# Side-chain replacements in a minibinder for a bromodomain-containing protein

The target is a bromodomain-containing protein from Cryptophyceae.

Target sequence: MSGQKSEWVKKCIGILKVLKNHKHGWVFSEPVDPVKLNIPDYLEIIKKPMDLGTVRTHLDNGTITNPEEFKTNVVLTFDNAMRYNPSNHDVHIMAKTLKEVRTRLVAKLPPVTITIP

Starting binder sequence: MSEADRRSAEAMIRRAKDAAWNGTPVDLEALRRAALRVSRGRQPERRPALRRPNPDRRAYDLISLVFFLQDLLEQ

Computed backbone of the complex, before any changes:
């Protein structure tokens, strides 16, 4: 039988489903492609690209190891869009909206207690 | 907004998403004009997403068009 995923991982997957199914979620569900979007300066400005699809992959393969890392990577997804796009641009507004939705959803994740010996 | 206009806006959203993400051919000027026609009686200038198309920013213009239509459908 497969190993049991932690309850927090299952909750994170549910949060991603809500974000991806949001009316604006489609914009953030795959990596930004600077060539396809014709934004060749994107990687000069955005040092750590992130998207909701990559977050899901990292949950599945163990690269994200706790709820705080999950929250950080989801926030990074929307903060990258708000950093690259001016505040009056529709993509910035879409990201801000989803960041607010994310805040309400992640409040339901268990807190991470880190004990340092 | 009429039911026919609602169905038209929803179809335009699907077309614009597919064009933006998958490169499906679309006449952006015609799509923009149709979206403005459906929005008649509203104030589309509050959302400058329907500014003059820029071929260098085609995907961004399509994303903005989707945003405009989604906002219209919710009001």

All structures and effects described here come from computational prediction, not measurement, and real binding may differ.

## Helix 1 and the start of helix 3

The first mutant, K17L/W21Y/Y60N, is predicted to be severely damaging relative to the starting design, which serves as the initial baseline. In the baseline, K17 and W21 project from the binder's first helix, the lysine lying against target W26 and the tryptophan hydrogen bonding to target E30. On helix 3, binder Y60 rests against target N85 and H89 and forms a hydrogen bond with N85. The mutant has no reliable binding position. Each new side chain is smaller and may fall short of the old partners, but their separate effects are unknown. The starting design is retained.

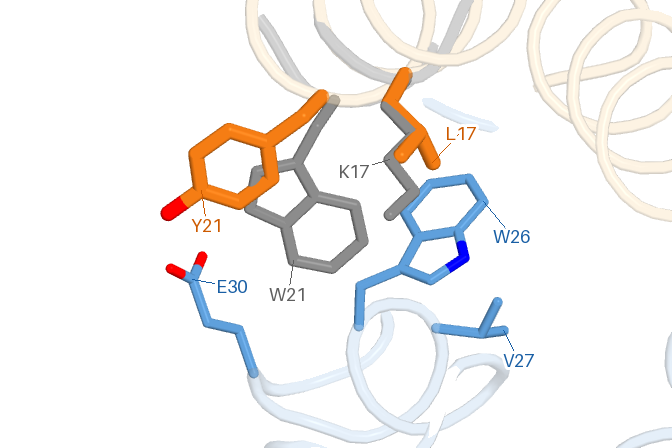
W21Y and K17L laid onto the earlier pose near target W26, V27 and E30, with old side chains in gray, new ones in orange and target residues in blue. Throughout, dashed lines are the polar contacts of just the one model drawn; a bond that most other predictions lack is treated as absent in the text.

Heavy damage is also predicted for V38L/R47F/Y60P/F67S, and it is set aside. Binder V38, in helix 2, and R47, in a loop, have no consistent contact with the target. Y60 does, as does binder F67, which covers target H24, D90 and M94. Proline lacks the backbone NH needed for helical hydrogen bonding, and serine supplies little of the surface of a phenyl ring. Either replacement could help explain why the model cannot place this mutant with confidence.

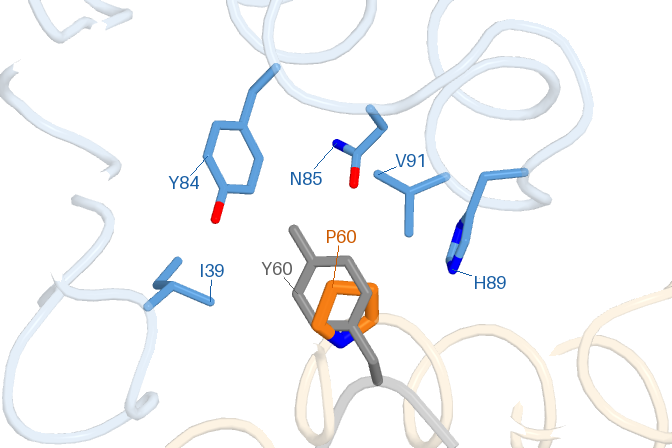
Y60P beside target I39, Y84, N85, H89 and V91.

The single replacement A20G is predicted to be damaging, so alanine stays. Binder A20, in helix 1, makes no persistent contact with the target. The glycine only grazes target L37, while binder Y60 gains a contact with target V91. These contacts do not explain the decline, although glycine's flexibility may make the helix less stable.

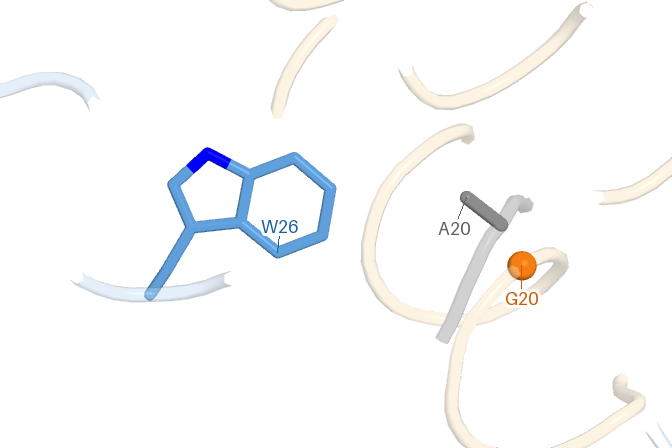
A20G near target W26.

## The middle of helix 3

For F67R, the prediction is advantageous. Phenylalanine at this binder position meets a mixed target surface made of H24, the acidic D90 and the nonpolar M94. Arginine gives up H24 but keeps the other two, reaches target I93 and forms a salt bridge with D90. It probably suits the site because it offers both a hydrocarbon stem for packing and a positive tip for the carboxylate. Elsewhere, binder W21 gains contact with target W26, and binder Y60 exchanges target H89 for V91. This mutant becomes the baseline.

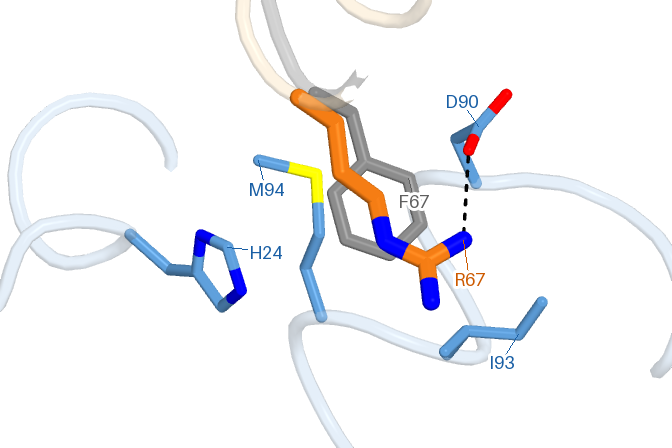
F67R among target H24, D90, I93 and M94.

D56G/Y60Q/R67W is predicted to be advantageous in turn, and all three replacements are carried forward. In the binder's loop, position 56 loses a backbone hydrogen bond to target N38. Q60 maintains none of the tyrosine's contacts with target I39, N85 and V91. Tryptophan at 67 cannot form the salt bridge, but its broad ring spans target H24, D90, I93 and M94, and binder I63 now reaches target V27. Wider packing may outweigh the losses, though this mutant alone cannot assign the credit. It does show that the contacts of Y60 are dispensable in this setting.

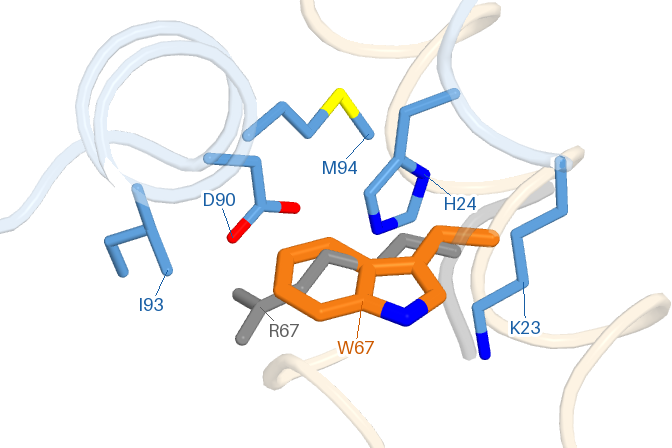
R67W with target K23, H24, D90, I93 and M94.

## The flanks of the helix 3 contact

The mutant G56D/A59I/Q70R is predicted to be very damaging, leaving the baseline unchanged. Binder A59 sits against target L37, and binder Q70 lies along target K23 and hydrogen bonds to its backbone. After replacement, no dependable arrangement of the complex emerges. Isoleucine may be too bulky for the alanine's space, and arginine would bring a positive charge close to the lysine. The aspartate at 56 is a less likely cause, since earlier baselines contain it.

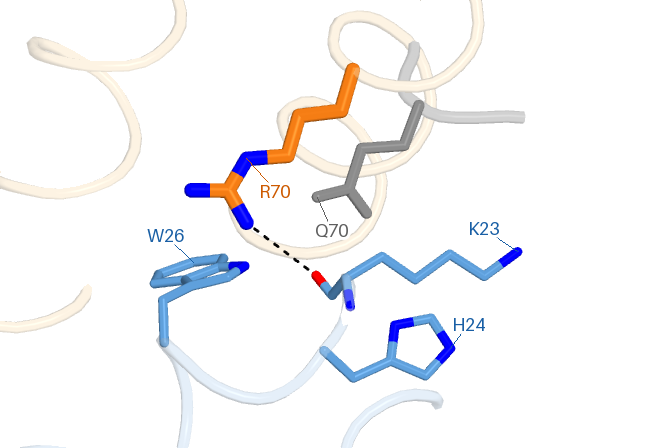
Q70R next to target K23, H24 and W26.

With K17R/A59T/W67E/E74Q, the predicted effect is again strongly damaging, and the mutant is dropped. The binder adopts a different pose. Its R17 keeps target W26, adds V27 and forms a salt bridge with E30, while its T59 leaves target L37 to hydrogen bond with D90. However, E67 merely brushes target K23 where tryptophan covered a broad patch, and neutral Q74 loses the glutamate's salt bridge to K23. A negative charge at 67 is plausibly a poor match for the surface around target D90. New polar contacts do not necessarily make a better interface.

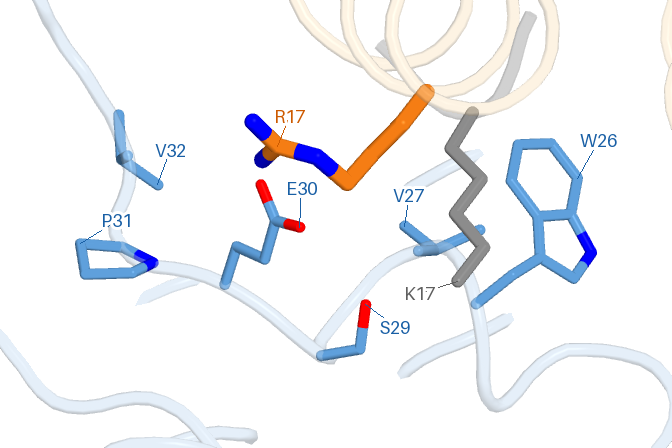
K17R with the old binder laid onto the new pose, near target W26, V27, S29, E30, P31 and V32.

## The surface around target D90

Taken alone, W67R is predicted to be damaging, and tryptophan remains in the baseline. Arginine restores the salt bridge with target D90 and still touches I93 and M94. It loses target H24, however, and binder I63 no longer reaches target V27. This comparison isolates position 67: with G56 and Q60 present, the wider packing of the ring appears to be worth more than the charge pair.

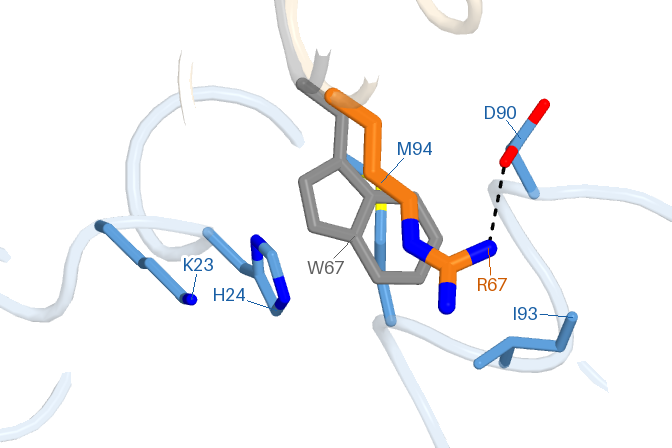
W67R with target K23, H24, D90, I93 and M94.

S64V, a small chemical change, is predicted to be severely damaging. The hydroxyl of binder S64, on helix 3, hydrogen bonds to target D90. Valine still touches the aspartate but cannot donate that bond. The likely cost is a carboxylate pressed against a nonpolar group and deprived of its partner. Serine is kept.

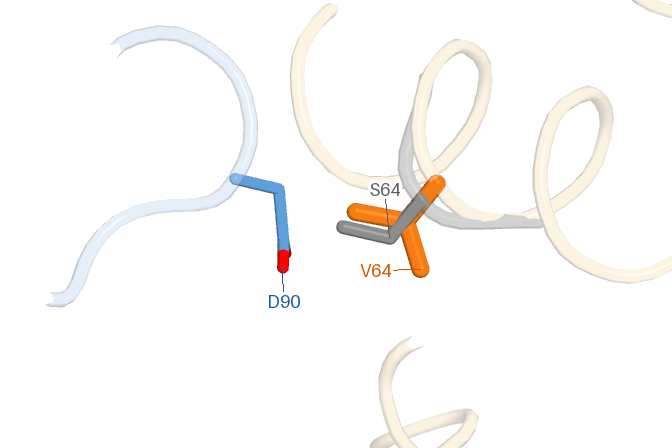
S64V facing target D90.

## Target W26 and its neighbors

The combination K17Q/A20Y/I63V/W67R is predicted to be advantageous and is adopted as the baseline. Binder Q17 preserves the contact with target W26. At position 20, where alanine by now touches W26, tyrosine extends across target W26, V27 and L37. The smaller binder V63 relinquishes V27 but holds W26, V91 and M94. Binder R67 pairs with target D90 and touches I93, without the tryptophan's contacts to H24 and M94. In addition, binder W21 gains a hydrogen bond to the backbone of target W26, and binder E74 settles against target K23.

Because W67R alone is unfavorable, the gain probably depends on the accompanying replacements. One reading is that tyrosine covers the hydrophobic surface while valine makes room for it, but neither is tested separately.

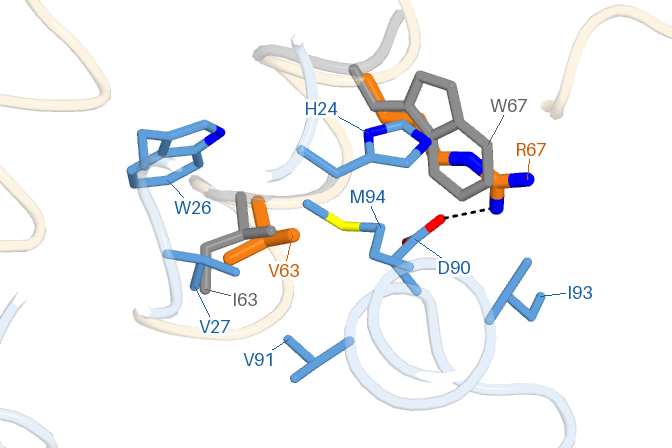
I63V and W67R among target H24, W26, V27, D90, V91, I93 and M94.

## Target K23 and the hydrophobic center

Y20L/Q70A/D71E/E74D is predicted to do substantial damage and is not retained. Binder L20 keeps target W26 and L37 but misses V27. Near the end of helix 3, A70 still touches target K23 but cannot hydrogen bond to its backbone. E71 loses the salt bridge that binder D71 makes with that lysine, whereas D74 preserves its own. The pose shifts, and binder W21 loses both its bond to the target W26 backbone and its contact with E30. With so many losses, no one replacement can be blamed, but conserving a charge evidently does not guarantee conserving a salt bridge.

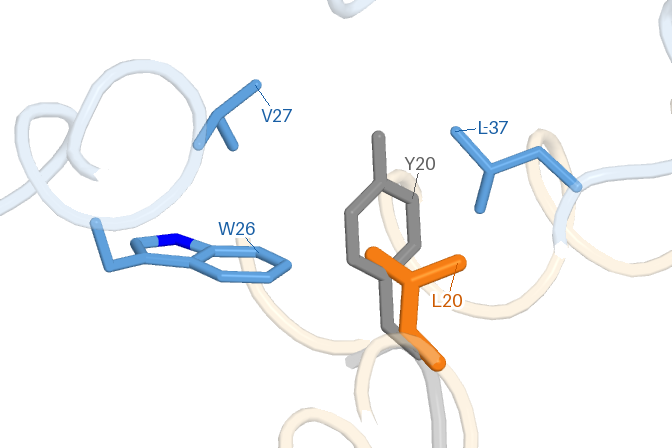
Y20L against target W26, V27 and L37.

The prediction for Y20E/N22W/Q60F/R67G is strongly damaging, so the baseline stands. Binder N22 is only marginally in contact with target K36, as is binder Q60 with target H89 and D90, and both become large aromatic residues. The other replacements remove substantial contacts: glutamate puts a charge where tyrosine covers hydrophobic target residues, and glycine eliminates the side chain that pairs with target D90. These losses may be why no credible pose is found.

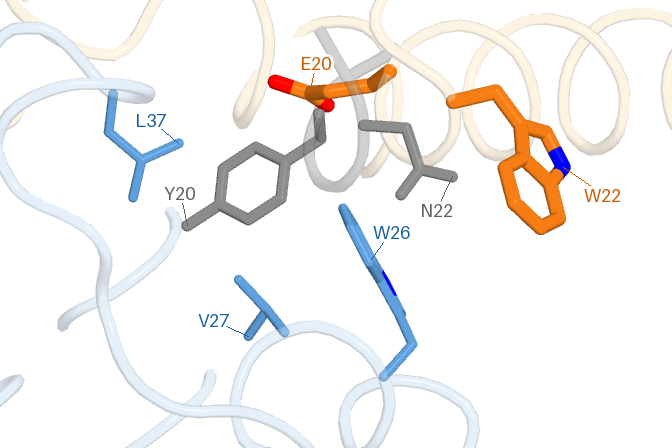
Y20E and N22W laid onto the earlier pose near target W26, V27 and L37.

Q60A/V63W/R67A is likewise predicted to be highly damaging and is discarded. Its position on the target is uncertain, so any explanation rests on the baseline. There, binder V63 fits among target W26, V91 and M94, where a tryptophan may well be too large. Alanine at 67 can neither form the salt bridge nor offer much packing surface. Trimming the peripheral Q60 seems less consequential.

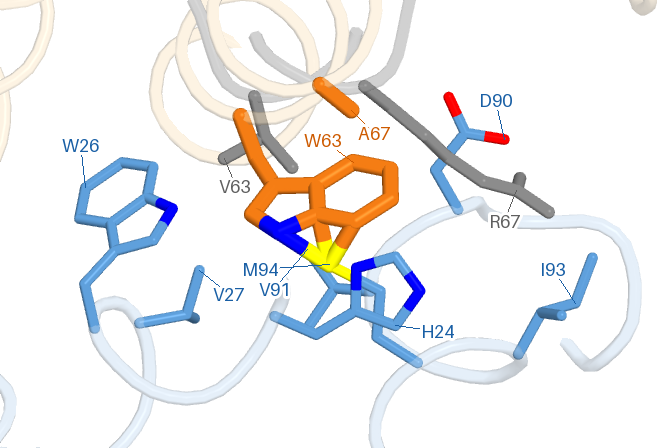
V63W and R67A among target H24, W26, V27, D90, V91, I93 and M94.

On its own, E74V is predicted to be damaging. Binder E74 lies against target K23 and forms a salt bridge with it, whereas the short, uncharged valine makes no lasting contact. The ion pair therefore appears useful even at the very end of the helix, and glutamate stays.

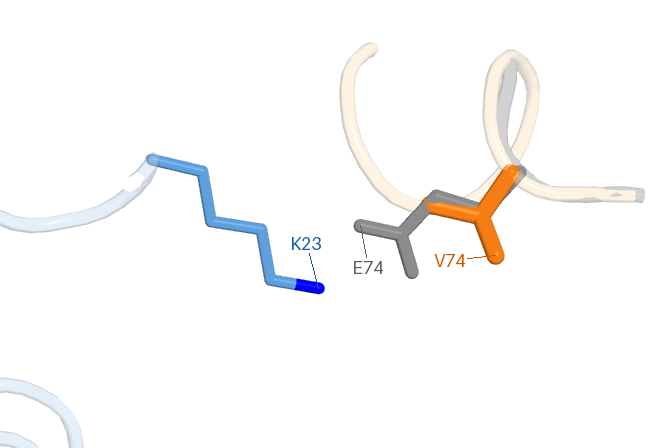
E74V near target K23.

A large damaging effect is predicted for Y20E/Q60S/E74D, which is also rejected. The model finds no convincing placement for it. Binder Q60 has little contact to lose, and aspartate at 74 reaches target K23 in an earlier mutant. Suspicion thus falls on exchanging the ring of binder Y20 for a carboxylate beside target W26, V27 and L37, although that replacement is never made alone.

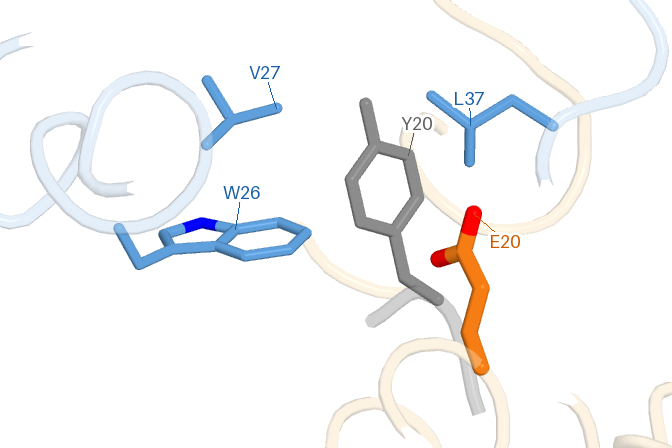
Y20E laid onto the earlier pose beside target W26, V27 and L37.

Q17F/Y20W/V63F is predicted to be severely damaging, and the baseline is again unchanged. All three binder positions touch target W26 in the baseline, and all three become larger. The mutant yields no trustworthy pose. Aromatic rings are chemically compatible with this surface, but enlarging them together around one target side chain probably overcrowds it.

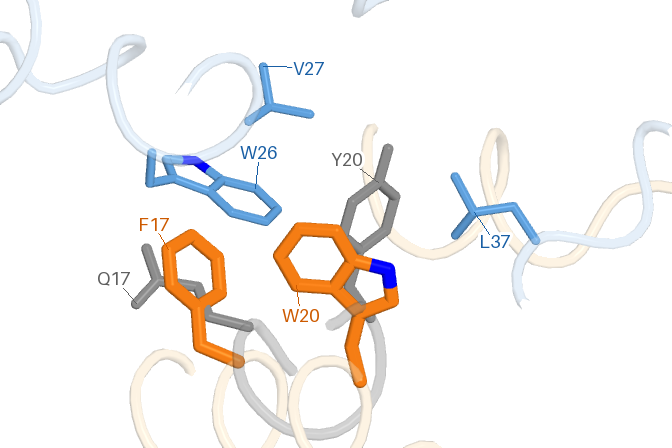
Y20W and Q17F laid onto the earlier pose near target W26, V27 and L37.

## The resulting interface

The best design differs from the start by K17Q/A20Y/D56G/Y60Q/I63V/F67R. It is predicted to be far better than the starting binder, and its interface is modelled with confidence.

Final binder sequence: MSEADRRSAEAMIRRAQDAYWNGTPVDLEALRRAALRVSRGRQPERRPALRRPNPGRRAQDLVSLVRFLQDLLEQ

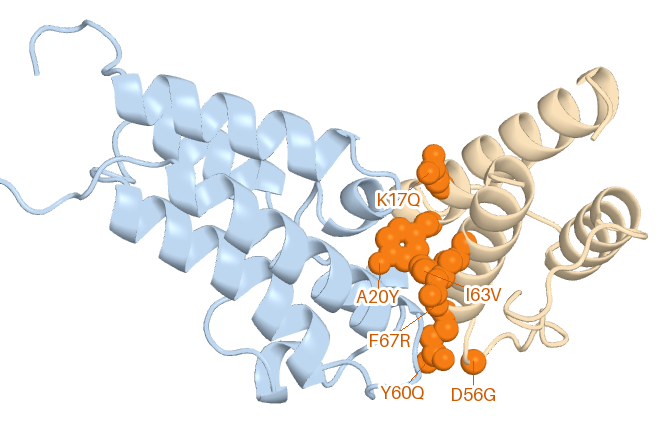
The whole final complex, with the target in pale blue, the binder in pale orange and side chains that differ from the start as orange spheres.

The predictions favor a closely fitted hydrophobic center around target W26, V27, L37, V91 and M94. The binder covers it with aromatic Y20 and W21, the smaller A59, V63 and V66, and the side chain of Q17. W21 also hydrogen bonds to the target backbone.

Two charged target residues call for polar partners. At D90, the predictions favor a hydrogen bond donor at binder position 64, here serine, and a large side chain at 67. Arginine serves there in the best design, although tryptophan is preferred in a direct comparison on an earlier baseline. At target K23, they favor a backbone hydrogen bond from binder Q70 and salt bridges from the acidic D71 and E74.

The clearest things to avoid, on the evidence of single replacements, are valine in place of the polar residue at 64 or 74 and glycine at 20. Combined replacements argue more tentatively against a negative charge at 20, a small or acidic residue at 67, a positive charge at 70, and added bulk at 59 or 63.